Designing a minibinder for an antibiotic biosynthesis monooxygenase

How does a small protein grip a surface where charged groups lie beside oily ones? It must cover the nonpolar parts without stripping water from charges that it cannot partner. That is the problem posed by a largely helical site on an antibiotic biosynthesis monooxygenase from Desulfobacteraceae.

The target sequence is: MKISAVTVRVKKTFVNDFIEASKIHQADTVKEEGNLRFDFLQSLDDPTLFLFYEAYKSQADIEIHRKADSYRSWREAVDPWMSVPRVGVGYRAVAPDEGESFGYP

The starting binder, 94 residues long, is: SERRESRELEYRIRQIRRHAHSPGTLAVFYGMLKRLRRRFRGRLRRLTRALRRIVEGGFAIHEAIEDEEERRRRIRAYVRERAERVLEELRRRR

Backbone model:
Amino acid sequence: MKISAVTVRVKKTFVNDFIEASKIHQADTVKEEGNLRFDFLQSLDDPTLFLFYEAYKSQADIEIHRKADSYRSWREAVDPWMSVPRVGVGYRAVAPDEGESFGYP
Amino acid sequence: SERRESRELEYRIRQIRRHAHSPGTLAVFYGMLKRLRRRFRGRLRRLTRALRRIVEGGFAIHEAIEDEEERRRRIRAYVRERAERVLEELRRRR
């Protein structure tokens, strides 16, 4: 299991565009066989700050995700709207346990 | 296979019908349709081109109308109606 939190900071004028484009991206990603979770979140304190909370079955599934037409099209559209490069940090599950409840119900 | 590609195109048409109403969403779909056109052949390629023209029409409406609420409404109506026609044609398969 591969878990990551990806932080994205967006130029103020593109916040609504980013939300709309990334809802499409989220819908596509959760349909991937290797995806377990792909939550798209916005900070309550800073509307330009977003988080993707992601889980995949394996590293190979992340590679499949990154090669998908939907991912590449999303990146081409949203990259110019980012105010700084996005930051991804890997995690391991401490709780809940990985096996039973980590994905969507 | 052509069956898998047809299901993929149908999914994209439904997404376009539902979500394509702003420059950001139009840009995402334009990029997706560009990639599909390179992969698809025959009828599916022609329908993909038709969808790209619909997205281009959405951009044109955006350029022509200053009021944000009005242009969003007009883009949504325009794209939804035309995407529906392409979906119907895809489902006929002839």

Every structure and every verdict on binding here comes from computation rather than experiment.

Take two binder edits together, glutamine 15 to arginine and alanine 27 to leucine. Gln15, in the first helix, hydrogen-bonds to target Asp28, while Ala27, in the second, just brushes target Ala77. Do these edits strengthen the binder's hold? No, predicted binding gets far weaker. No reliable bound arrangement emerges, so we cannot say which edit does the harm.

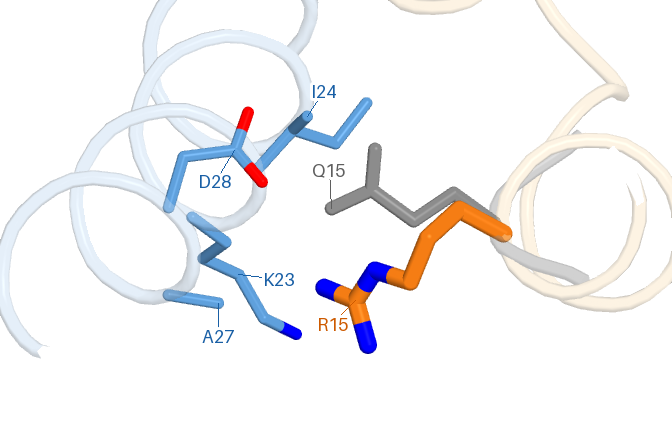
Glutamine 15 to arginine near target Ile24 and Asp28, with the old side chain gray, the new one orange and target residues blue. Throughout, dashed lines are the polar contacts of just the one model drawn; the description keeps to bonds found in a majority of the models.

In the binder's second helix, Lys34 grazes target Glu76. Its neighbor Arg35 forms a salt bridge with that glutamate, hydrogen-bonds to target Ser73 and lies against target Asp69 and Arg72. Is binding lost with lysine 34 to glutamate plus arginine 35 to tryptophan? Yes, predicted binding declines sharply, and the binder's placement becomes uncertain. Removing two positive charges and adding a negative one near target acids is a plausible cause.

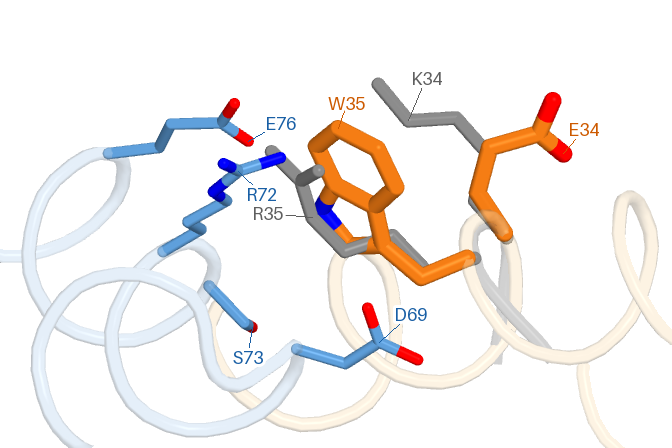
Lysine 34 to glutamate and arginine 35 to tryptophan, with target Asp69, Arg72, Ser73 and Glu76.

Binder Val28, in the same helix, rests on target Ala21. Is valine 28 to threonine favorable or unfavorable? Strongly unfavorable in the prediction, which yields no trustworthy complex. Threonine has nearly valine's shape but swaps a methyl for a hydroxyl, probably leaving a polar group unpartnered against a nonpolar patch.

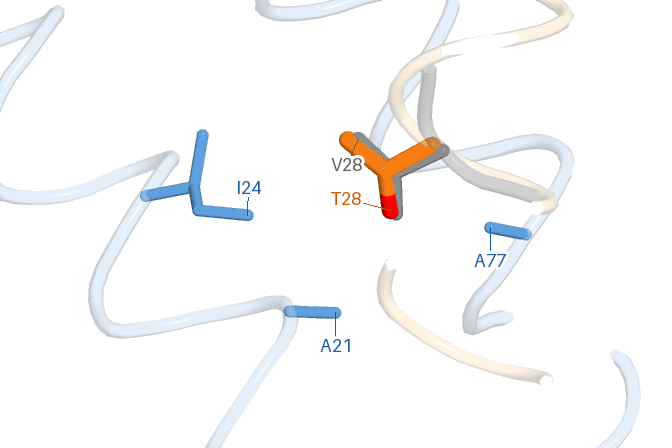
Valine 28 to threonine, with target Ala21, Ile24 and Ala77.

One turn along, binder Gly31 makes a backbone hydrogen bond to target Ser73. Is glycine 31 to tyrosine predicted to strengthen or weaken binding? To strengthen it, and this becomes the best design so far. In place of that bond, the ring lies across target Ser73, Glu76 and Ala77, and binder Met32 gains contact with target Asp69. Tyrosine seems to cover surface that glycine leaves bare.

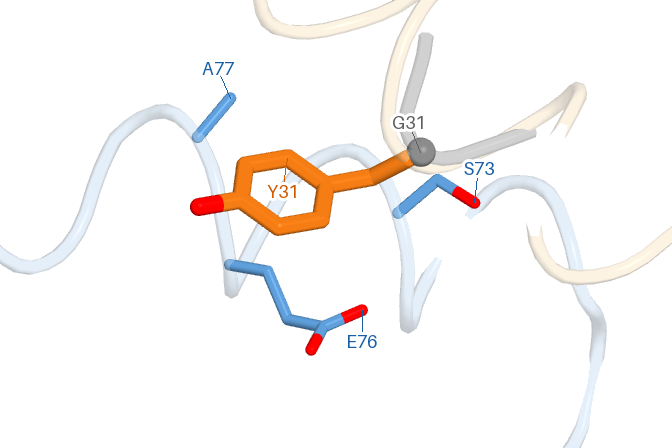
Glycine 31 to tyrosine, with target Ser73, Glu76 and Ala77.

Binder Met32 now nestles against target Asp69, Ser70 and Ser73, with a backbone hydrogen bond to the last. Say we change methionine 32 to glutamate: gain, loss or no real change? A large predicted loss, with no dependable placement. Trading a flexible, oily side chain for an acid beside target Asp69 probably costs packing and adds repulsion.

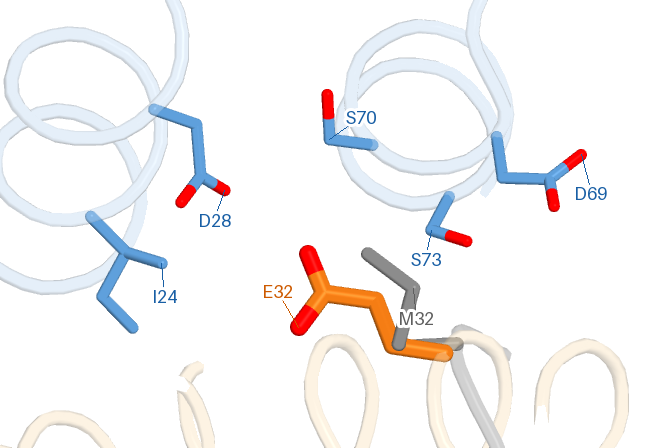
Methionine 32 to glutamate, with target Asp69, Ser70 and Ser73.

The backbone of binder Gly24, early in the second helix, hydrogen-bonds to target Asp17, and binder Phe29 leans on target Ile24. Does glycine 24 to lysine with phenylalanine 29 to isoleucine retain less affinity than the best design so far? Yes, far less by prediction, and the bound structure is unreliable. Lysine may crowd the interface, or isoleucine may fail to replace the ring.

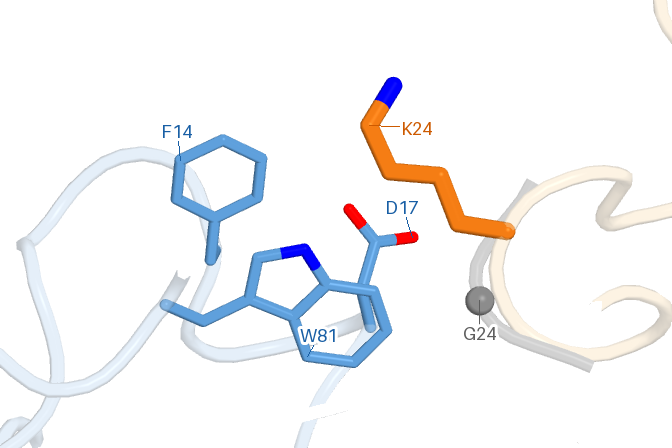
Glycine 24 to lysine, with target Phe14, Asp17 and Trp81.

At that same end of the helix, binder Pro23 and Ala27 only skim target Asp17 and Ala77, respectively. Do proline 23 to tyrosine and alanine 27 to threonine strengthen the hold? Yes, predicted binding strengthens greatly, and both edits are carried forward. Tyr23 meets target Phe14, Asp17 and Trp81, while Thr27 sits against target Ala77 and Trp81. Reaching this aromatic patch likely explains the gain, though the credit belongs to the pair.

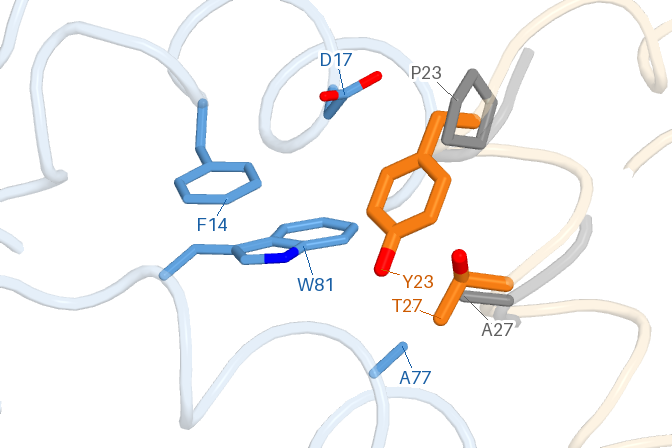
Proline 23 to tyrosine and alanine 27 to threonine, with target Phe14, Asp17, Ala77 and Trp81.

Binder Phe29 still touches target Ile24, and binder Arg35 still pairs with target Glu76. Is binding lost with phenylalanine 29 to serine and arginine 35 to glutamate? Yes, computed binding falls steeply. Serine hardly reaches Ile24, and glutamate gives up the salt bridge while facing the like charge of target Asp69. Lost packing and repulsion may both contribute.

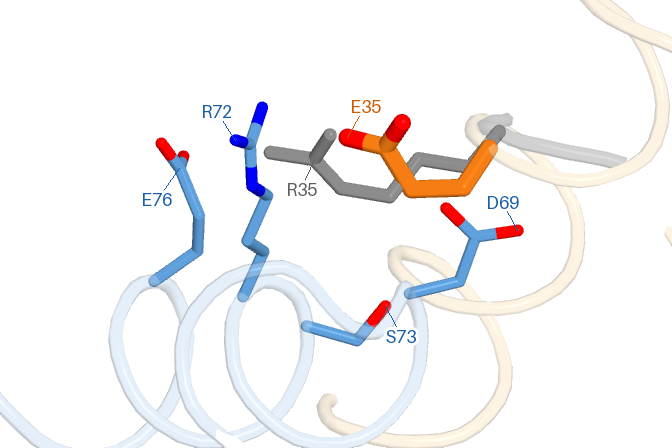
Arginine 35 to glutamate, with target Asp69, Arg72, Ser73 and Glu76.

Ser22, in the loop between the binder's first two helices, hydrogen-bonds to target Glu20, and binder Tyr31 covers target Ser73, Glu76 and Ala77. Is serine 22 to tyrosine with tyrosine 31 to arginine favorable or unfavorable? Very unfavorable, as modelled. Arg31 keeps those neighbors and even forms a salt bridge with target Glu76. But Tyr22 merely rests on target Glu20, which loses both the hydrogen bond and a salt bridge to binder Arg72. The new ion pair apparently cannot repay the combined losses.

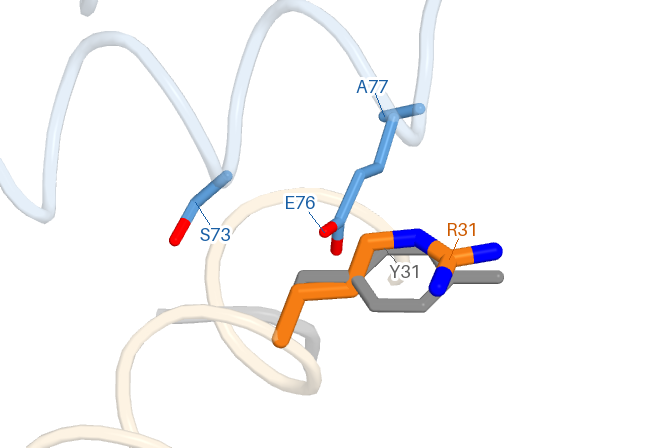
Tyrosine 31 to arginine, with target Ser73, Glu76 and Ala77.

Now edit only that ring over target Ser73, Glu76 and Ala77. Is tyrosine 31 to aspartate predicted to strengthen or weaken binding? To weaken it greatly. Aspartate hydrogen-bonds to Ser73 but covers less surface and brings negative charge close to Glu76, both likely costs. Binder Tyr23 and Thr27 also lose contacts around the aromatic patch.

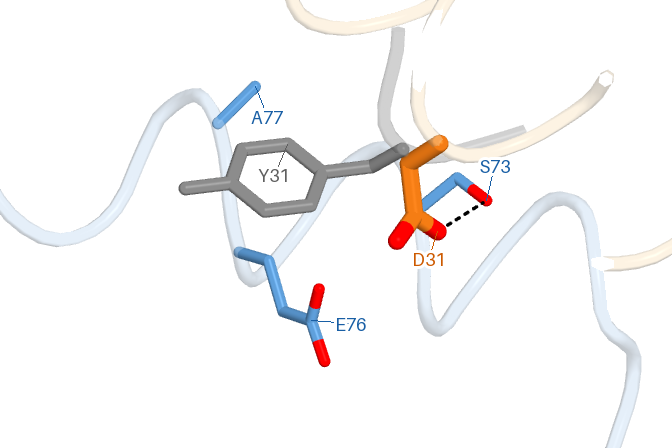
Tyrosine 31 to aspartate, with target Ser73, Glu76 and Ala77.

In the binder's first helix, Glu5 makes no lasting contact and His19 lies on target Ile24. Say we change glutamate 5 to arginine and histidine 19 to methionine: gain, loss or no real change? No real change in predicted binding, so neither edit is kept. Arg5 finds no steady partner, while Met19 touches target Lys23 and Ile24. Contacts lost at the aromatic patch may offset the added packing.

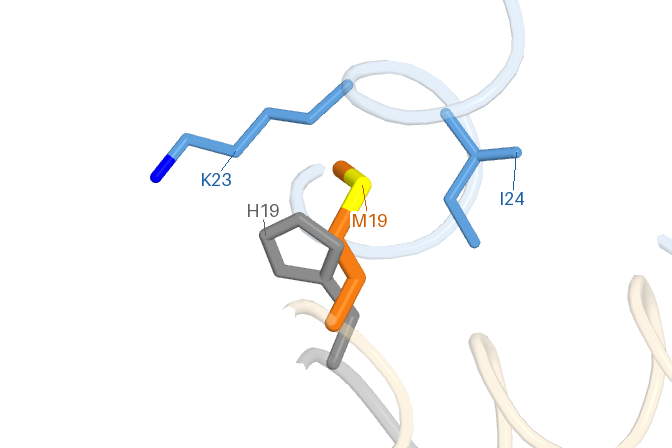
Histidine 19 to methionine, with target Lys23 and Ile24.

Binder Val28 now contacts target Ala21 and Ala77. Does valine 28 to proline retain less affinity than the best design so far? Yes, predicted affinity is much lower, with no convincing bound structure. Proline lacks the backbone hydrogen that a helix needs, so it may distort the binding face.

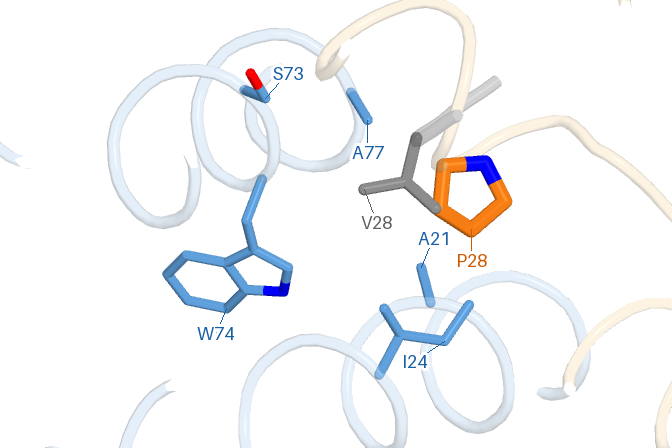
Valine 28 to proline, laid onto the earlier design's pose, with target Ala21, Ile24, Trp74 and Ala77.

Consider that valine again, against the same target alanines. Does valine 28 to tyrosine strengthen the hold? Yes, predicted binding improves, and the edit joins the best design so far. The ring fits against target Ile24, Ser73 and Trp74, and its hydroxyl hydrogen-bonds to target Ser70. Binder Arg35 also gains a salt bridge to target Asp69. Unlike threonine, tyrosine seems to offer a broad nonpolar face and enough reach to find its hydroxyl a partner.

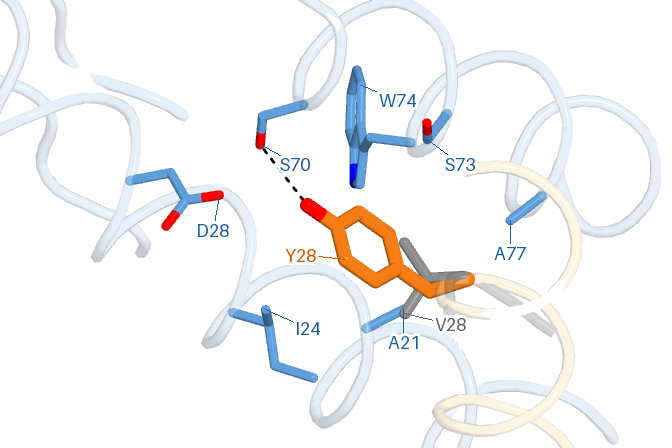
Valine 28 to tyrosine, with target Ala21, Ile24, Ser70, Ser73 and Trp74.

Back in the loop, binder Ser22 holds its hydrogen bond to target Glu20. Is binding lost with serine 22 to proline? Yes, predicted binding declines. Proline touches Glu20 but cannot donate a hydrogen bond. The backbone of binder Gly24 supplies one instead, perhaps softening the loss, while contacts elsewhere slip, including the salt bridge from binder Arg35 to target Asp69.

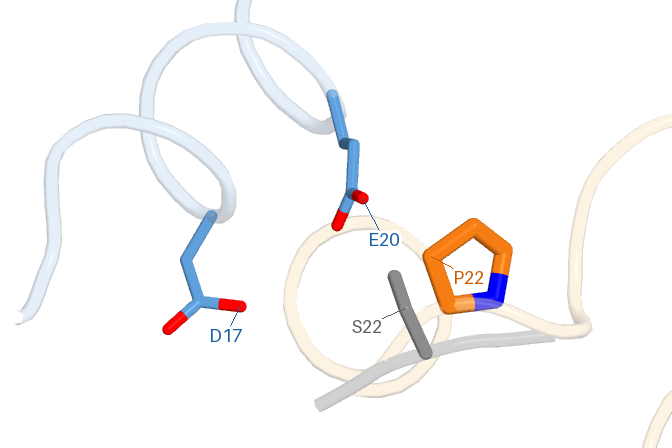
Serine 22 to proline, with target Asp17 and Glu20.

Binder Gly24 still bonds through its backbone to target Asp17. Is glycine 24 to serine favorable or unfavorable? Markedly unfavorable for predicted binding. Serine touches target Asp17 and Trp81 and hydrogen-bonds to target Glu20, yet the backbone bond disappears and binder Tyr23 leaves target Phe14 and Asp17. Even a small side chain appears to spoil the close fit here.

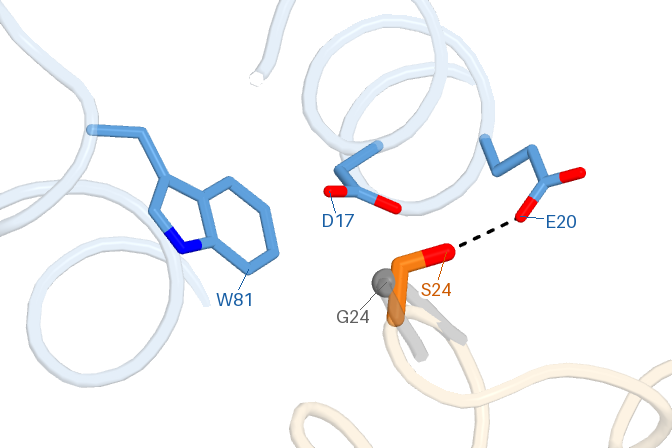
Glycine 24 to serine, with target Asp17, Glu20 and Trp81.

Binder Tyr28 lies among target Ile24, Ser73 and Trp74 and bonds to target Ser70. Is tyrosine 28 to arginine predicted to strengthen or weaken binding? To weaken it severely, leaving no credible complex. Arginine has the length, but its charge is probably costly to bury in this partly nonpolar space.

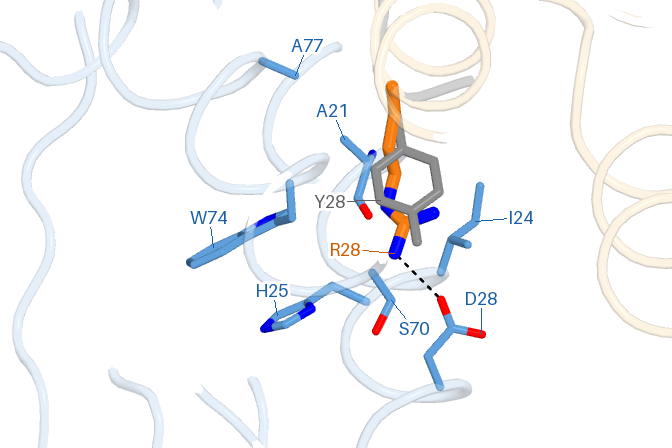
Tyrosine 28 to arginine, with target Ile24, His25, Asp28, Ser70 and Trp74.

The best design overall carries proline 23 to tyrosine, alanine 27 to threonine, valine 28 to tyrosine and glycine 31 to tyrosine. Its interface is modelled with confidence, and its predicted binding is far better than the starting binder's.

Its sequence is: SERRESRELEYRIRQIRRHAHSYGTLTYFYYMLKRLRRRFRGRLRRLTRALRRIVEGGFAIHEAIEDEEERRRRIRAYVRERAERVLEELRRRR

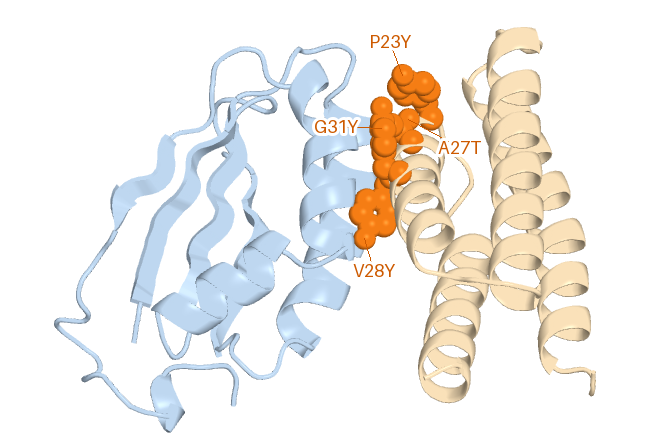
The final complex, with the target pale blue, the binder pale orange and side chains that differ from the start as orange spheres.

So what does this target want? The predictions favor a binder whose second helix presents broad, uncharged side chains: tyrosines at 28 and 31 against the target's helices, and Tyr23 with Thr27 at the patch around target Trp81. They favor keeping binder Gly24 for a close approach, Ser22 as a hydrogen-bond donor and Met32 for packing. The binder's Phe29, Gln15 and Arg35 add nonpolar, polar and charged contacts, though none is tested alone, and its arginines at 12, 39 and 72 pair with target acids.

The predictions disfavor acids at binder positions 31 and 32, a side chain at 24, proline at 22 or 28, and a short polar or positively charged residue at 28. Above all, they favor covering more of the target while preserving the close fit and polar partnerships already in place.